Scientist: The target is bovine NFATC1: PSLPALDWQLPSHSGPYELRIEVQPKSHHRAHYETEGSRGAVKASAGGHPSVQLHGYVESEPLTLQLFIGTADDRLLRPHAFYQVHRITGKTVSTASHEAVVCSTKVLEIPLLPENNMRATIDCAGILKLRNSDIELRKGETDIGRKNTRVRLVFRVHIPQPNGRTLSLQVASNPIECSQRSA

The starting antibody Fv is: VH: QVQLQESGPGLVKPSETLSLTCTVSGGSISSYYVHWVRQAPGKGLEWLGVIYYSGSTDYNTPFTSRLTISVDTSKNQFSLKLSSVTAADTAVYYCARGYRSDWSGYFDYWGQGTLVTVSS VL: EIVLTQSPDFQSVTPKEKVTITCRASQSIGSSIHWYQQKPDQSPKLLIKYASQSFSGIPSRFSGSGSGTDFTLTINSLEAEDAATYYCHQSSSLPYTFGQGTKLEIK

Predicted starting complex, target first:
């Protein structure tokens, strides 16, 4: 069975389940190009890192939380044309993760563990600015003309159901301004 | 039945690079996270790092500048390189399996281990 | 980094007795703790996963319990073959860590 495309609009709440961002990211994160040094992981306003929790899940099986960089515009939530998630490693990172690519979008896979109450600390995610030569715009898209430097962290979880179908939830963070030189 | 086997030189000179291979048989390599763990003589177990199916790695903090874990899928082999070794790196080195599909943190299969001695 | 502290470091035990080994984590790890047995010159062998789940083929005399920060491995009727060093291991957060080990000897 195929999973929903990253530009499908999905609810954050369905039946007993709710995917929530318990700790929001800061409103600014200076992104980097691949050829630059990393700017580190996205942080929370009060210190620390964002966190995400799946409520209502009572099974013993771990799930995978997906994270990608989405648009902050007021139209449709979709993968951002200019920014992608970047996996952060090193001594400041305690959360396991690995990268995947879904239809040209980087997605970070992060465990949601029942023993951690299905809560993940997002200390493993940075934001990479794509070079203009690497950008592919979708048909009809006008993002270039808008100077689109605002993003959201977009989280998804896919929950297997007893009937063999999969329930998919999505939640997006508050906007993050990624301009290289803005204050 | 999955089996892991470490191999490599048993003696390495100080300041050189320790290089080991873990060969996996009896299963699809894409189904595993492979961990490396070492044990100095008479001491406990020390987790070194992991390589995920995607090729991504995580390393224990003291080793981030010296350790490289890689995979060669055509040979069903995982490799460990530890540079700038000292006598403190003398240990039995193990590779161990974790499952990809359930984010399992436990190691159900271990290689037999290989002793590496760092000495002039 | 999460430190796991085992108690005792060493215990000399009589066959058929009940043996208890504890592991204390420096912060909550839920149930993300695993127990291994290591006999001399052998690789570690998984006994208990996720605090209390017995791994396939492990004798029923081995059991685990606990959550949060305090965990216990119990051997209900010790066999001579159980002489070994036992390690706890946490997988709640990176880096993964092991306890210092508990060596059991038979009197």

Colleague: Every structure and binding outcome here is computed rather than measured.

Scientist: Numbering each chain sequentially, what does light Ser92→Tyr do?

Colleague: This CDR-L3 serine has no assignable contacts, because the starting antibody has no reliable placement on the target. Predicted binding is probably weaker with tyrosine. The mutant's placement is also uncertain, so contacts offer no explanation.

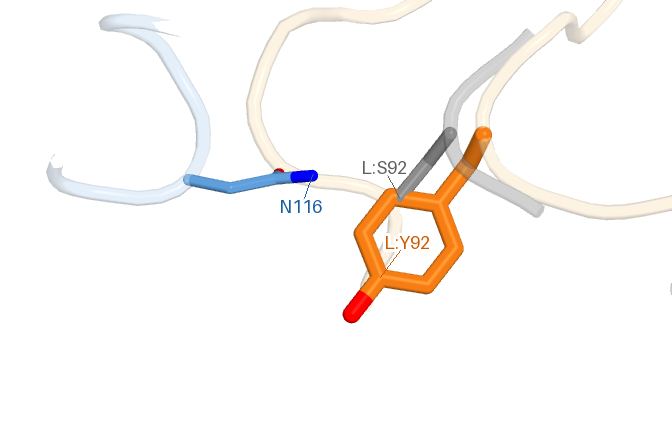
Light Ser92→Tyr beside target Asn116, with the old side chain gray, the new one orange and the target blue. Dashes in these pictures mark polar contacts in a single prediction; the text counts only contacts that most of the models share.

Scientist: What about heavy Ser101→Tyr + Gly105→Ala?

Colleague: Both lie in CDR-H3, with no known partners. The modelled interaction probably gets weaker. Adding a ring and a methyl group leaves the binding mode unresolved.

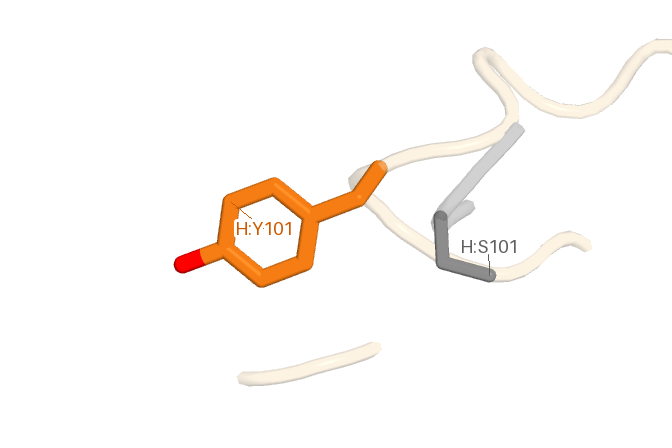
Heavy Ser101→Tyr, with no target residue near enough to draw.

Scientist: And heavy Ser101→Tyr + Ser104→Tyr?

Colleague: Two small CDR-H3 residues with undefined contacts become aromatic. Predicted binding is probably weaker than at the start. Tyrosine is common in antibody interfaces, but these two produce no convincing fit.

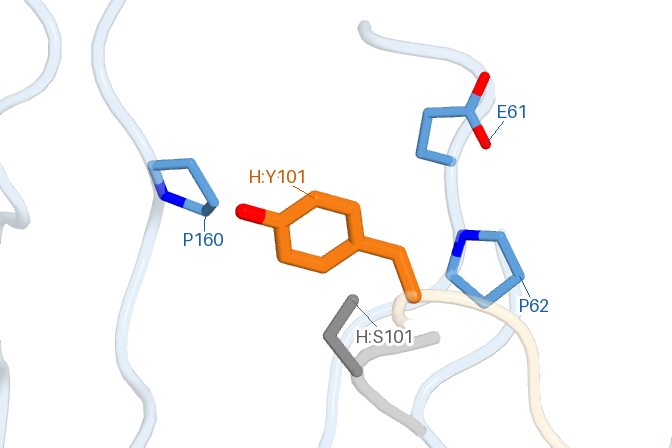
Heavy Ser101→Tyr near target Glu61, Pro62 and Pro160, with the old binder overlaid on the new pose.

Scientist: How does heavy Ser101→Tyr + light Tyr50→Trp fare?

Colleague: The light mutation enlarges a CDR-L2 ring whose partners are likewise unknown. The pair is predicted to destabilize the complex, and there is no dependable structure to show why.

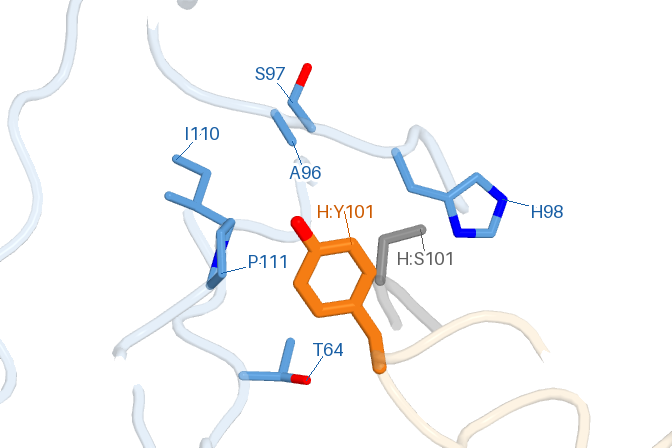
Heavy Ser101→Tyr near target Thr64, His98 and Pro111, with the old binder overlaid on the new pose.

Scientist: And heavy Val50→Tyr + Ser101→Tyr?

Colleague: The valine, in CDR-H2, has no established contacts either. Predicted binding is probably weaker, and placement stays uncertain. Heavy Tyr101 never appears alone in these mutants, so it cannot be singled out for blame. The starting antibody remains the current lead.

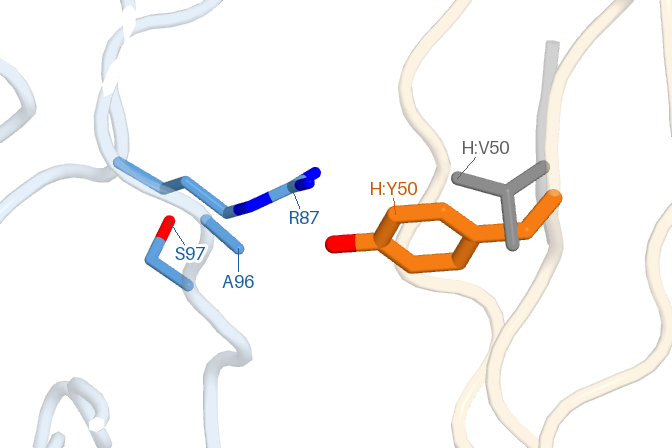
Heavy Val50→Tyr with target Arg87, Ala96 and Ser97.

Scientist: What happens with heavy Ser104→Arg + heavy Gly105→Ala + light Ser32→Asn?

Colleague: These CDR-H3 and CDR-L1 residues begin without defined partners. The mutant is predicted to bind more tightly and becomes the current lead, now with a credible pose. Heavy Arg104 forms a salt bridge with target Glu115, rests against target Pro62 and hydrogen-bonds to the backbone of target Ser60. Light Asn32 also meets that glutamate, while heavy Ala105 makes no lasting contact. Arginine's reach and positive charge plausibly suit these target loops, though the three mutations share the credit.

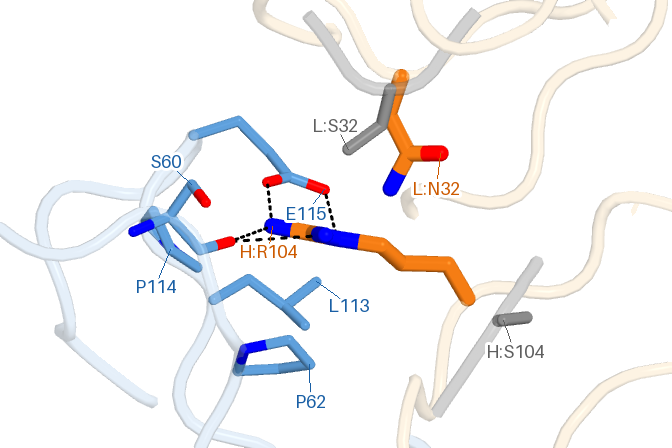
Heavy Ser104→Arg + light Ser32→Asn with target Ser60, Pro62 and Glu115.

Scientist: From there, what does heavy Trp103→Phe + Arg104→Phe do?

Colleague: The tryptophan hydrogen-bonds to target Thr64 and lies against target Ala96, His98, Glu109, Ile110 and Pro111. The arginine holds the loops just described. Predicted binding is much weaker, and the pose becomes unreliable. Phenylalanine's side chain supplies neither hydrogen bonds nor charge, which likely matters, although the two losses cannot be separated.

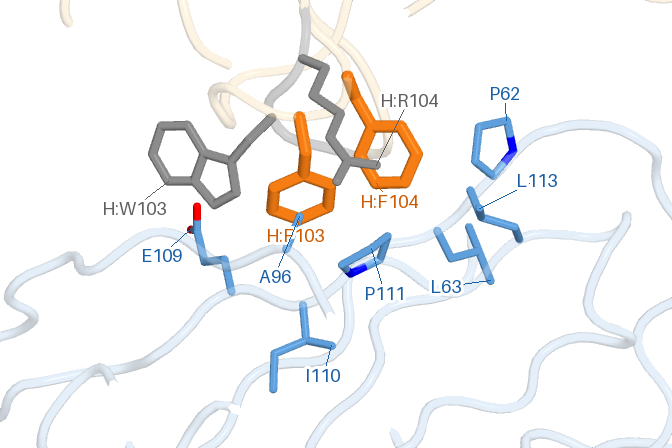
Heavy Trp103→Phe + Arg104→Phe near target Pro62, Ala96 and Pro111, with the old binder overlaid on the new pose.

Scientist: What about heavy Tyr99→Gly + light Gln53→Lys?

Colleague: Neither original residue, in CDR-H3 and CDR-L2 respectively, touches the target consistently. The modelled interaction gets stronger, and both mutations join the current lead. Light Lys53 grazes target Glu115, and light Tyr50 now settles against that glutamate. Extra positive charge near it may help. Heavy Gly99 makes no stable contact, so any contribution is presumably indirect, perhaps through loop shape.

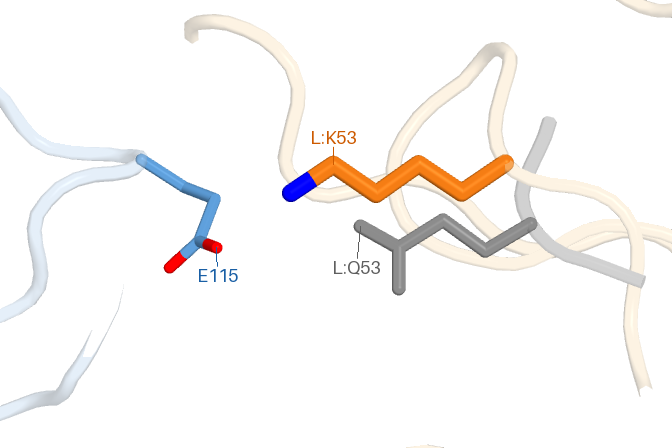
Light Gln53→Lys beside target Glu115.

Scientist: And heavy Tyr53→Thr + Ser54→Gln?

Colleague: Both CDR-H2 residues sit against target His98, and the tyrosine hydrogen-bonds to target Glu109. This mutant is predicted to bind far more weakly, with no trustworthy placement. Threonine is probably too short to replace the tyrosine, and glutamine may crowd the histidine. Either could be responsible.

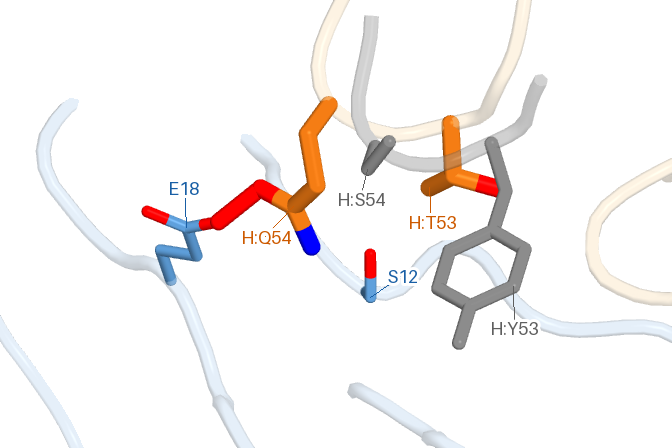
Heavy Tyr53→Thr + Ser54→Gln near target Ser12 and Glu18, with the old binder overlaid on the new pose.

Scientist: What does light Tyr96→Trp do alone?

Colleague: This CDR-L3 tyrosine only brushes target Ala96. The swap is predicted to destabilize the complex. The tryptophan finds no steady partner, and heavy Arg104 loses its hold on target Ser60, Pro62 and Glu115. Heavy Arg100 gains a salt bridge to target Glu109, and heavy Ser56 a hydrogen bond to the backbone of target Glu99, but heavy Asp102 approaches the like-charged target Glu61. In this background, the larger ring seems to shift the interface unfavorably.

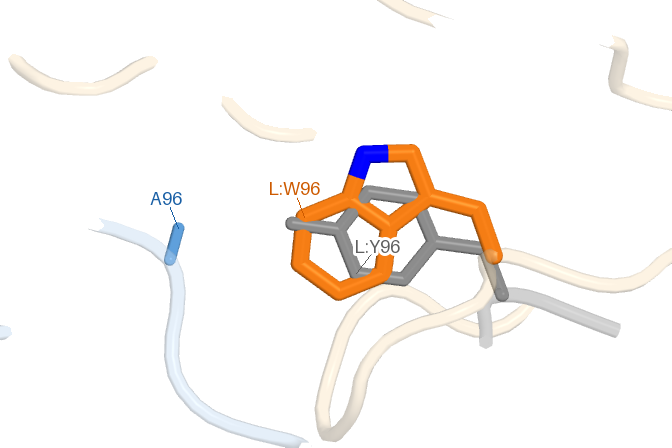
Light Tyr96→Trp beside target Ala96.

Scientist: And heavy Ser56→Asp + light Tyr96→Trp?

Colleague: The CDR-H2 serine skims target Arg87, Ser97, His98 and Glu99, and the tyrosine brushes target Ala96. Predicted binding is about unchanged, so the current lead stays. Heavy Asp56 presses against target Arg87 and His98 and hydrogen-bonds to the backbone of target Glu99, though near that residue's negative charge. Heavy Arg104 trades target Ser60 and Pro62 for packing against target Leu113 and Glu115, and light Ser31 also meets the latter. Gains and losses may cancel.

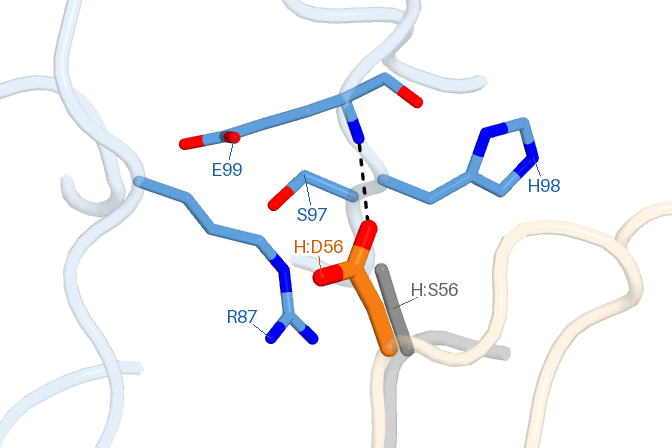
Heavy Ser56→Asp with target Arg87, Ser97, His98 and Glu99.

Scientist: How about heavy Ser56→Asp + light Ser92→Tyr?

Colleague: The heavy serine has those same faint contacts, and the light serine just reaches target Asn116. Predicted binding is much stronger, making this the current lead. Heavy Asp56 again engages target Arg87, His98 and the Glu99 backbone, now without the close approach of like charges. An acid plausibly suits the neighboring arginine. Light Tyr92 still only grazes target Asn116, so its contacts explain little of the gain.

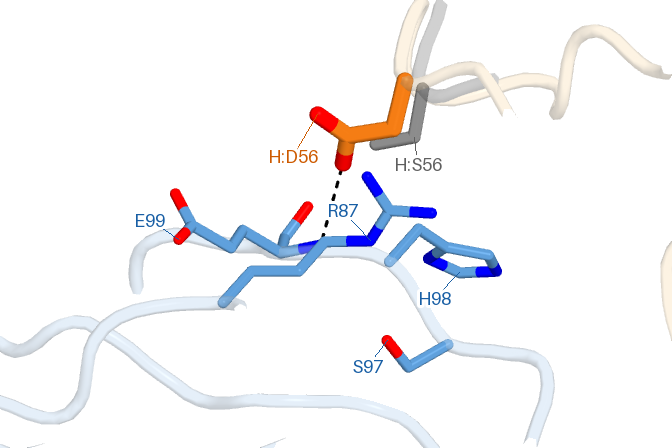
Heavy Ser56→Asp among target Arg87, Ser97, His98 and Glu99.

Scientist: What does heavy Trp103→Asn do?

Colleague: The tryptophan hydrogen-bonds to target Thr64 and spans target Ala96 to His98 and Glu109 to Pro111. The modelled interaction gets far weaker, and no clear pose survives. Asparagine can donate a hydrogen bond but cannot cover that surface, suggesting that the broad ring is an anchor.

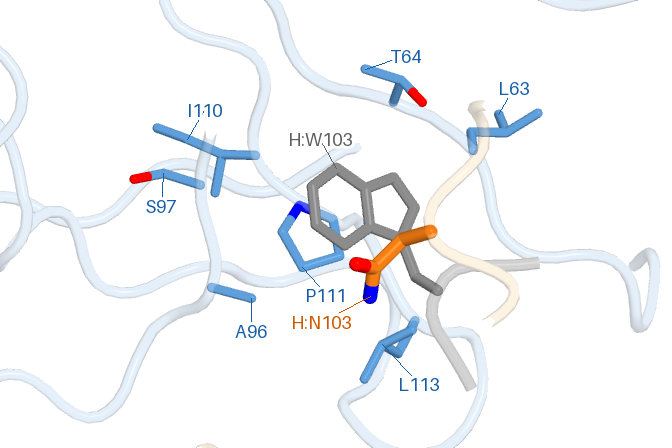
Heavy Trp103→Asn near target Thr64, Ala96 and Pro111, with the old binder overlaid on the new pose.

Scientist: And light Tyr96→Trp on the current lead?

Colleague: The tyrosine still lightly touches target Ala96. Predicted binding stays about level, so the mutation is not kept. The tryptophan makes no consistent contact, and heavy Tyr53 loses its hydrogen bond to target Glu109. Both mutants that tolerate this tryptophan carry heavy Asp56, which may steady the interface. They differ only at light position 92, and this one matches a much stronger predicted binder. That suggests light Tyr92 helps here, despite probably hurting the starting antibody.

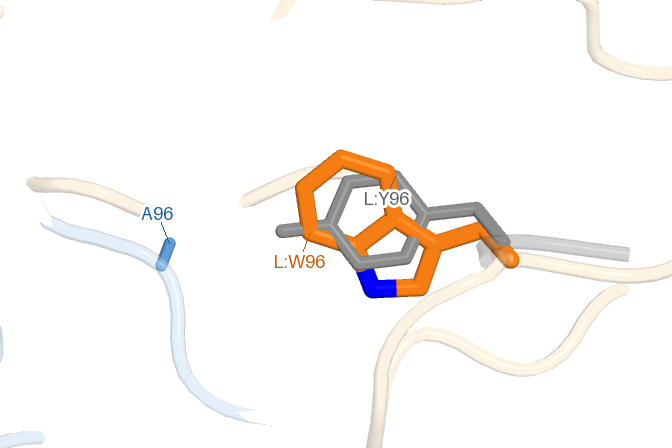
Light Tyr96→Trp with target Ala96.

Scientist: Which design is best overall?

Colleague: The current lead, predicted to bind far more tightly than the start. It carries heavy Ser56→Asp + Tyr99→Gly + Ser104→Arg + Gly105→Ala and light Ser32→Asn + Gln53→Lys + Ser92→Tyr.

Its sequence is: VH: QVQLQESGPGLVKPSETLSLTCTVSGGSISSYYVHWVRQAPGKGLEWLGVIYYSGDTDYNTPFTSRLTISVDTSKNQFSLKLSSVTAADTAVYYCARGGRSDWRAYFDYWGQGTLVTVSS VL: EIVLTQSPDFQSVTPKEKVTITCRASQSIGSNIHWYQQKPDQSPKLLIKYASKSFSGIPSRFSGSGSGTDFTLTINSLEAEDAATYYCHQSYSLPYTFGQGTKLEIK

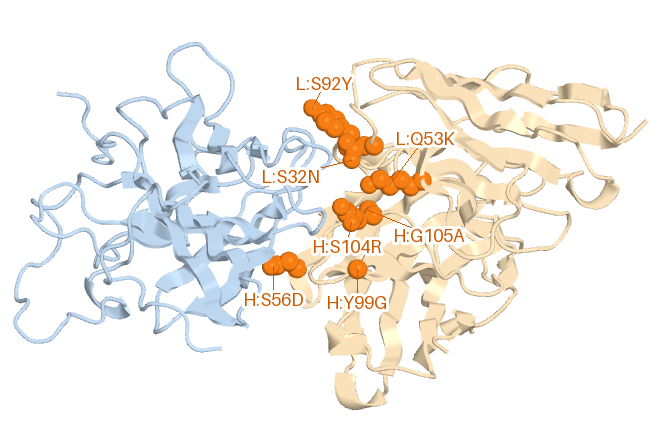
The whole final complex, with the target pale blue, the binder pale orange and side chains that differ from the start as orange spheres.

Scientist: What does this target want from a binder?

Colleague: The predictions favor a broad aromatic anchor, heavy Trp103, with heavy Tyr33, Tyr52, Tyr53 and a small Ser54 gathered around target His98. They also favor complementary charges. Basic heavy Arg104 and light Lys53 both form salt bridges to target Glu115 in the final model, while acidic heavy Asp56 and Asp58 meet target Arg87. Light Asn32 adds a hydrogen bond to target Asn116, and light Ser93 and Leu94 hold target Ser94. Tyrosine at light 92 appears favored in this setting.

The predictions argue against shrinking heavy Trp103, replacing it and heavy Arg104 with phenylalanines, or putting threonine and glutamine together at heavy 53 and 54. Extra aromatic bulk at light 96 brings no predicted gain, and neither do the combinations containing heavy Tyr101.